# Designing a minibinder against a Psychrobacter diphosphokinase

The binder covered a surface with two main parts: a strand running into a loop with exposed proline and phenylalanine side chains, and a neighbouring helix with a largely nonpolar face. Both belonged to the target, 2-amino-4-hydroxy-6-hydroxymethyldihydropteridine diphosphokinase from Psychrobacter.

Target sequence: MRDVQNTRAIDTLETIAPETVKALLISEVVLALGSNYQAKKHLAYVQDKLVALGEAHYSDAYQNPDFTATPERPKPDYVNQCVYLRLYQARTLVALQREFAALETDCNRCRGALMTTDTVRLVTMDIDTLLIKASDTSAEWQLLSNRMPLKAHEHIGVTALLAAMGLSDKGDMVESK

The starting design was a helical minibinder of 74 residues that met this surface with its second and third helices.

Starting sequence: MEEEFMKLFEELMKKKDYTEEQEKRLRWYARKQYPIFESYAKSRNMSEKQYVRYMRQFLEILIEQFENYERKEQ

Co-folded model of the target and the binder:
């Protein structure tokens, strides 16, 4: 039986500041996707576009309440999903973030006539880079410091993706079947 | 089992010095996270010990997420 050691292993991964990896060529990433407005549409759009960048694998999509919502002040739920992406061509973090920002802009453009009528912020699409792995054959997964600590749904998504891809974390022995 | 999940949540909250409003909000949010936790746990074929250990880890992550939110609001 698989155990929860994989979730602890994520907590032991090295963190790295985005500015220190500007020249690093990245071959694999884990992303967090989130939307609280027309989420099915925008998730599908991003998923379709990501296949041009590499081989993508998805966690379950989770309907997740806004953390600031209460029964007295309801807010739109998010749909959150993590993505493992193995790039066809290694890229710098800056290049990847430009691609992802363009996808966010595409989704936001569809919002053109929308007005928020209250204090509720509508998010068509947020794409956050959580983990990176350099193209070096000895590289290990690293957490981007600007995304730490991971949110609970991100931790579940990342854990599921790393386990499903047969990817081991540094430090702990992976139990066989 | 949601009852076990919420029982462990309350144990972890007792260690914190939260206001009544903070406890109410975090408790509500924790209940909403149970289906996400349970769906994942079912997919993993966990033993009872593994299940309880992961339940604790998950709840500790939720609490950390809450505390980070509270710090940013200052």
């Amino acid at each position: 039986m698989r155990d929860v050691q994989n979730t602890r292993a994520i907590d032991t991964l090295e963190t790295i500041a985005p500015e220190t990896v500007k020249a690093l060529l990245i071959s694999e990433v884990v992303l967090a996707l989130g939307s609280n407005y027309q989420a099915k549409k925008h998730l599908a759009y991003v998923q379709d576009k990501l296949v041009a960048l590499g081989e993508a694998h998805y966690s379950d999509a989770y309907q997740n309440p806004d953390f600031t919502a209460t029964p007295e002040r309801p807010k739109p739920d998010y749909v959150n999903q993590c993505v493992y992406l193995r790039l066809y061509q290694a890229r710098t973090l800056v290049a990847l973030q430009r691609e992802f920002a363009a996808l966010e802009t595409d989704c936001n453009r569809c919002r053109g006539a929308l007005m928020t009528t209250d204090t509720v912020r509508l998010v068509t699409m947020d794409i956050d880079t959580l983990l990176i792995k350099a193209s070096d054959t000895s590289a290990e997964w690293q957490l981007l410091s600007n995304r730490m600590p991971l949110k609970a749904h991100e931790h579940i998504g990342v854990t599921a993706l790393l386990a499903a891809m047969g990817l081991s974390d540094k430090g702990d022995m992976v139990e066989s079947k | 089992m949601e009852e076990e999940f919420m029982k462990l949540f309350e144990e972890l909250m007792k260690k914190k010095d939260y206001t009544e409003e903070q406890e109410k909000r975090l408790r509500w949010y924790a209940r909403k996270q149970y289906p996400i936790f349970e769906s994942y746990a079912k997919s993993r074929n966990m033993s009872e010990k593994q299940y309880v250990r992961y339940m604790r880890q998950f709840l500790e992550i939720l609490i950390e997420q809450f505390e980070n939110y509270e710090r940013k609001e200052q």

Each variant was made by mutating the best binder so far, called the reference, and was then compared with it. All structures and effects on binding were computed rather than measured, so they are presumably sensible estimates at best.

## 1. I61W

The binder's I61, in helix 3, rested against target A152 and H155. With tryptophan in its place, the variant ranked far lower, and the starting design remained the reference.

The variant could not be placed reliably on the target. The large indole ring may have needed more room than this spot on the target helix offered.

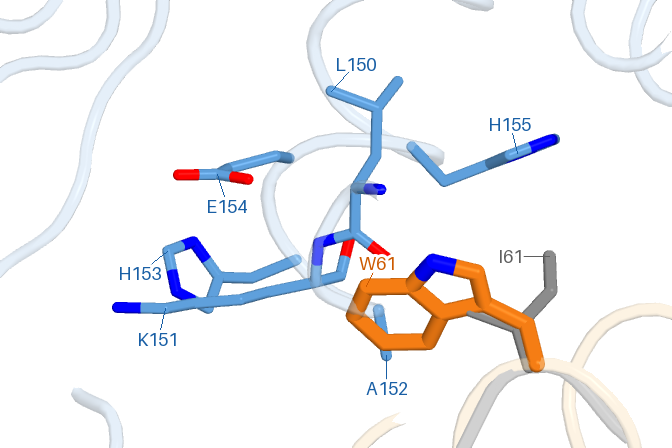
I61W laid onto the reference pose near target A152 and H155, with the old side chain gray, the new one orange and target residues blue. Each close-up shows one of several predicted models, with close polar atoms joined by dashes; the discussion ignores those that don't recur across predictions.

## 2. Y29E

In helix 2, the binder's Y29 hydrogen-bonded to target N64 and lay against P65 and F67. Predicted affinity fell sharply when it became glutamate, and the mutation was dropped.

No dependable binding arrangement emerged. A carboxylate is costly to take out of water, and this stretch of the target, which includes the acidic D66, probably offered little compensation.

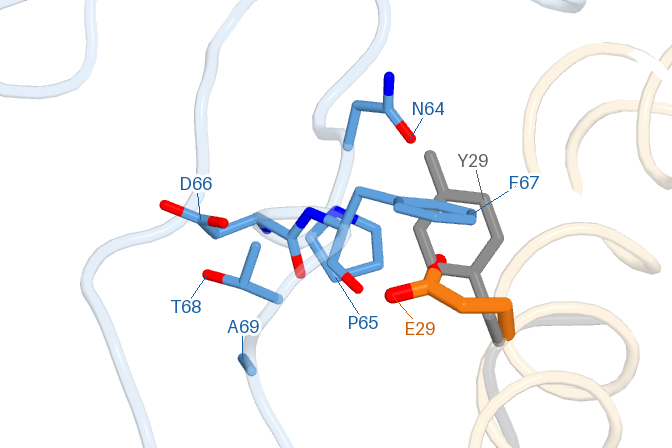
Y29E laid onto the reference pose, beside target residues N64 through A69.

## 3. Y29Q

The same tyrosine, with its contacts to target N64, P65 and F67, was next changed to glutamine. This variant ranked higher and became the reference.

Q29 still touched target F67 and formed hydrogen bonds to the backbone of D66, F67 and A69, while binder Q33 gained contact with target P65. Glutamine is shaped much like glutamate, but it is neutral and can donate hydrogen bonds as well as accept them. That likely made it a better partner for the loop's exposed backbone.

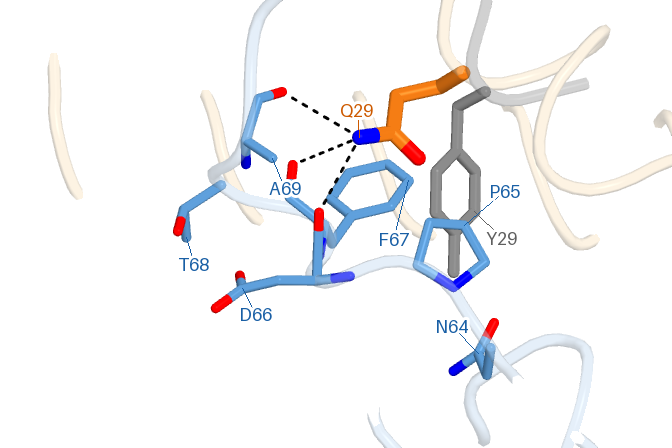
Y29Q beside target residues N64 through A69.

## 4. Q65E

Binder Q65, in helix 3, sat against target F67 and K151 and hydrogen-bonded to the backbone of A152. The glutamate variant ranked far below the reference and was discarded.

Its position on the target was uncertain. The nearby target lysine might seem to invite a negative charge, but partly burying that charge, and giving up the amide's ability to donate hydrogen bonds, plausibly cost more than any attraction returned.

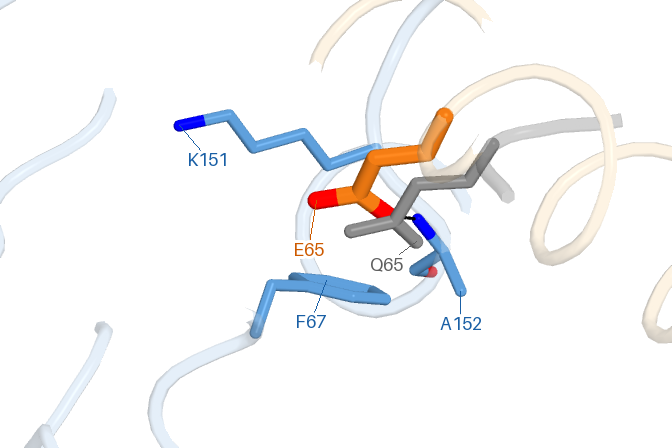
Q65E with target F67, K151 and A152.

## 5. W28N

W28, in the binder's helix 2, lay across target loop residues A69, T70 and P71. Replacing it with asparagine brought a large fall in predicted affinity, so tryptophan stayed.

The prediction settled on no trustworthy complex. Aromatic rings often stack well against proline, and a short polar side chain presumably could not replace that broad surface.

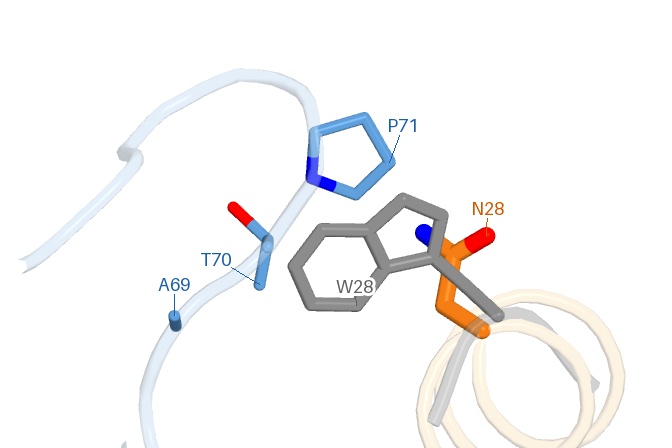
W28N laid onto the reference pose, next to target A69, T70 and P71.

## 6. Y54W

The binder's Y54, in helix 3, only grazed target I156. Enlarging it to tryptophan left the ranking about level, and the reference was retained.

W54 made fuller contact with I156, and binder R53 gained a salt bridge to target D3. These additions brought no evident benefit, a reminder that a busier interface need not rank higher.

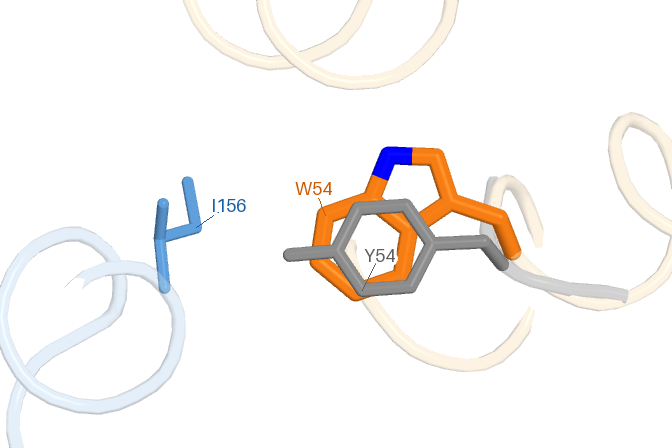
Y54W next to target I156.

## 7. Y40F

Y40, in the binder's helix 2, leaned on target I156, and mutation to phenylalanine removed only its hydroxyl. Predicted affinity rose sharply, making this variant the reference.

F40 nestled against target I156, T159 and A160. Elsewhere, binder Y54 gained packing and a hydrogen bond with target H155, while binder Q29 lost its bond to the backbone of target A69. The hydroxyl had probably been a burden on this mostly nonpolar patch, where a plain ring could settle without burying a polar group.

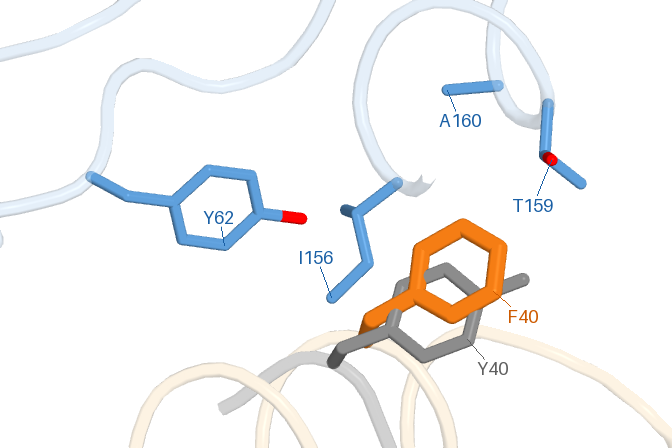
Y40F among target Y62, I156, T159 and A160.

## 8. R44M and N45K

In the binder loop between helices 2 and 3, R44 touched target A160, while N45 had no consistent partner. They were changed together, to methionine and lysine respectively. The variant ranked higher, and both mutations were carried forward.

M44 stretched along target I156, T159, A160 and A163, whereas K45 merely brushed V4 and E175. Binder Y54 traded target H155 for T159, binder Q57 gained contact with target H155 and a hydrogen bond to D11, and binder N68 lost target P149. Methionine's nonpolar coverage of the helix is an appealing explanation, but neither mutation was tried alone, so the credit belongs to the pair.

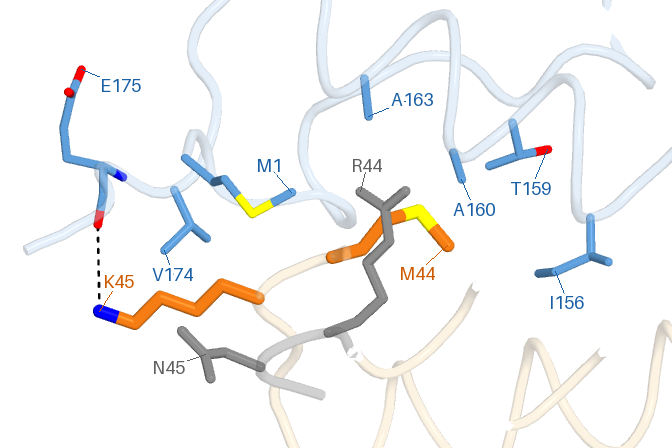
R44M and N45K with target residues including I156, T159, A160, A163 and E175.

## 9. F58L

Binder F58, in helix 3, pressed against target A152 and I156. With leucine there, predicted affinity was essentially unchanged, and the reference kept phenylalanine.

L58 reached the same target residues, suggesting that nonpolar bulk mattered more than aromaticity. Other contacts shifted: binder F37 met target A152, and binder M44 and Q50 reached target R2, while M44 and Y54 gave up some packing on the target helix.

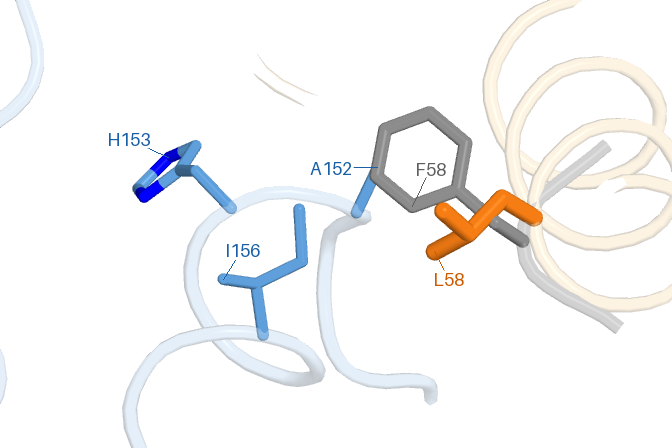
F58L beside target A152, H153 and I156.

## 10. F40W and I61H

In the current reference, F40 contacted target S59, Y62, I156, G157 and A160, and I61 contacted target K151, A152 and H155. A variant with tryptophan at 40 and histidine at 61 ranked lower and was set aside.

W40 kept the same partners. H61 still touched A152 and H155 and hydrogen-bonded to target D11 and the L150 backbone, but lost K151. Binder M44 also lost target T159. Crowding at 40 or burial of a polar ring at 61 could have outweighed the new bonds, but the two effects could not be separated.

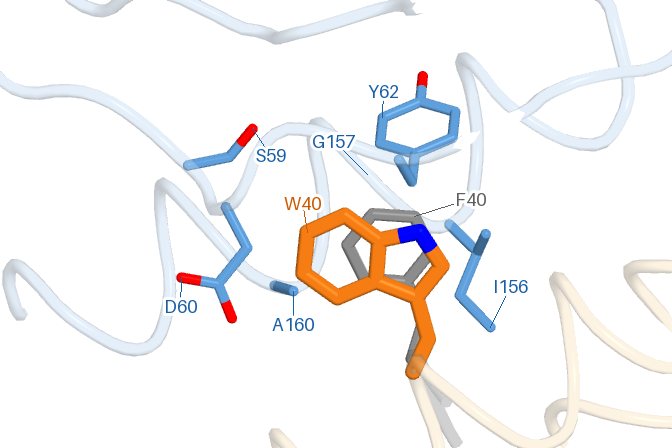
F40W among target S59, Y62, I156, G157 and A160.

## 11. F40L and F66Y

Binder F40, which bridged the target's strand and helix, became leucine, while F66 in helix 3, which touched target F67, became tyrosine. The variant ranked about even with the reference, and neither mutation was adopted.

L40 retained only target Y62 and I156, and Y66 stayed against F67. A smaller nonpolar residue therefore seemed tolerable at 40, although opposing effects of the two mutations could have cancelled.

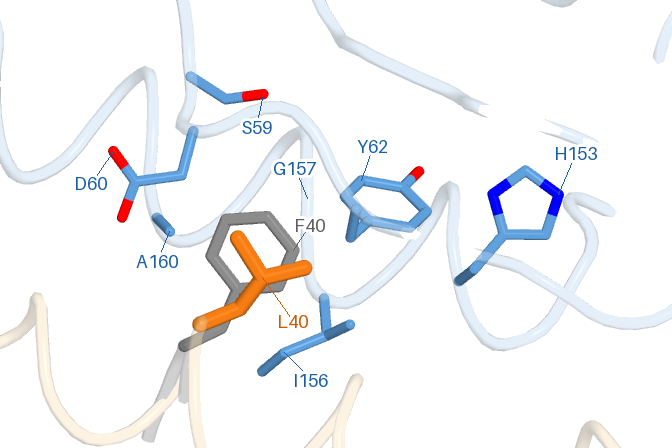
F40L with target residues including Y62, I156 and A160.

## 12. Q57S

Q57, in the binder's helix 3, hydrogen-bonded to target D11 and H155 and also lay against that histidine. Shortening it to serine made little difference to predicted affinity, and the reference stood.

S57 scarcely reached H155, and the hydrogen bonds were gone. They may have been worth little because water could satisfy the same groups about as well.

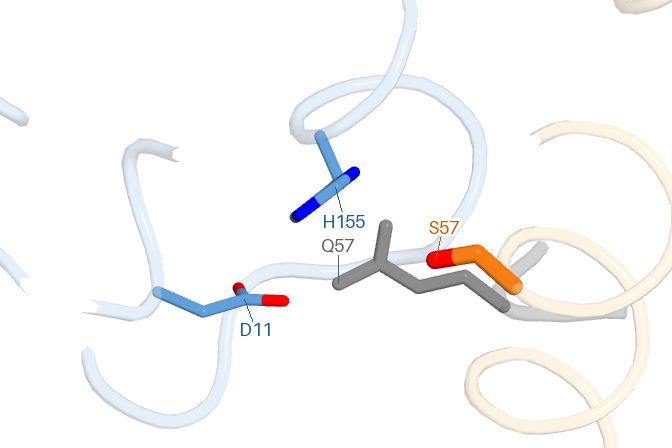
Q57S with target D11 and H155.

## 13. I36M

The binder's I36, in helix 2, fitted against target Y62, N64 and H153. A methionine variant ranked much the same and did not replace the reference.

M36 kept those partners and added target I156. Binder Y54 gained contact with target T7, but binder R53 came near the like-charged target R8. The salt bridge from binder K24 to target E72 disappeared, as did M44's contact with target T159. The flexible methionine presumably adapted to the space without improving the fit.

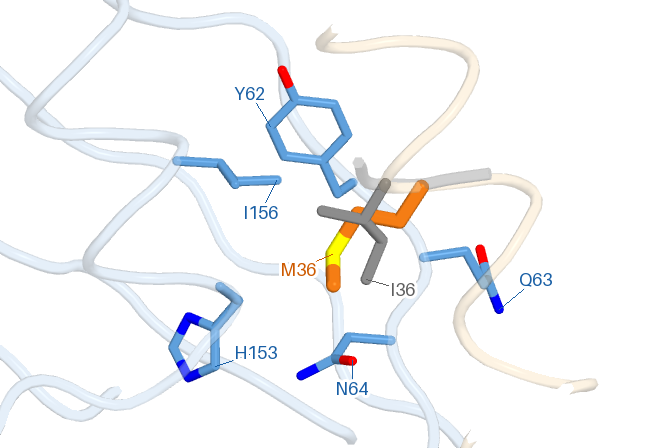
I36M among target Y62, N64, H153 and I156.

## 14. R25Q

Binder R25, in helix 2, rested on target T70. Predicted affinity held roughly steady with glutamine, so the reference was unchanged.

Q25 touched T70 too, which suggested that this contact did not depend on a positive charge.

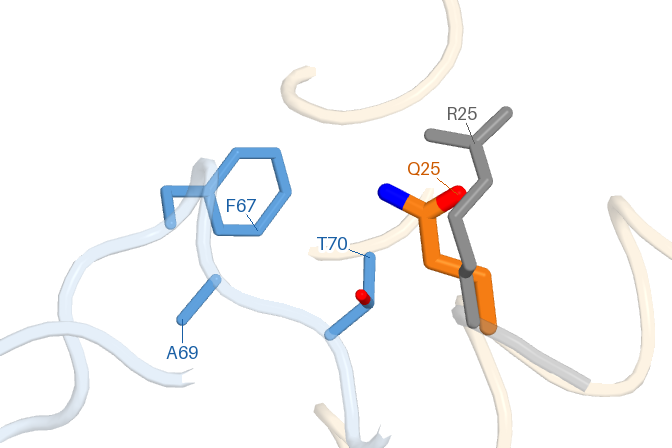
R25Q near target F67, A69 and T70.

## 15. I36F

Binder I36, still against target Y62, N64 and H153, was this time changed to phenylalanine. The variant ranked far lower, and isoleucine was kept.

F36 touched the same residues as methionine had, and binder S43 gained a hydrogen bond to target Y62. Binder K24, M44 and Q57 lost their links to target E72, T159 and D11, respectively. Similar losses had been tolerated in other variants, so the contacts alone did not explain the fall. Perhaps a rigid ring strained a space that a flexible chain could adapt to.

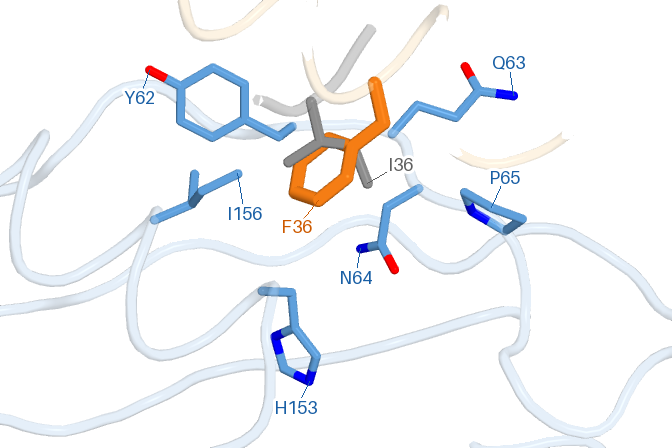
I36F among target Y62, N64, H153 and I156.

## The resulting design

The best design overall was variant 8, which carried Y29Q, Y40F, R44M and N45K. It ranked far higher than the start, and its interface was predicted with confidence.

Final sequence: MEEEFMKLFEELMKKKDYTEEQEKRLRWQARKQYPIFESFAKSMKMSEKQYVRYMRQFLEILIEQFENYERKEQ

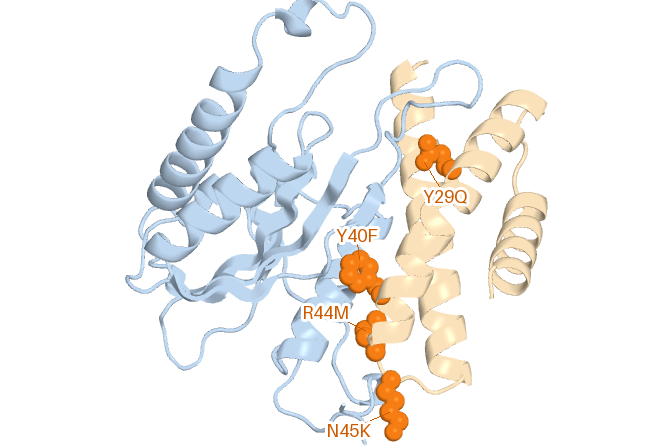
The whole final complex, with the target pale blue, the binder pale orange and the side chains that differ from the start as orange spheres.

## What this target wants from a binder

Along the target loop from P65 to P71, the predictions favored a broad aromatic side chain at binder position 28 and a neutral amide at 29 that could bond to the backbone. They also favored keeping glutamine at 65, between target F67 and A152. Glutamate at 29 or 65, or asparagine at 28, sharply lowered predicted affinity.

Over the target helix from I156 to A163, they favored nonpolar binder residues: phenylalanine rather than tyrosine at 40, and methionine at 44, tested only alongside lysine at 45. Binder positions 36 and 61 appeared to need moderately sized nonpolar side chains. Isoleucine served at both and methionine was tolerated at 36, while bulky aromatic rings were best avoided.

Binder positions 25, 54, 57 and 58 accepted the substitutions tried. Overall, the predictions favored well-fitted nonpolar contact and neutral partners for the target's backbone, and extra hydrogen bonds or salt bridges did not reliably raise a design's rank.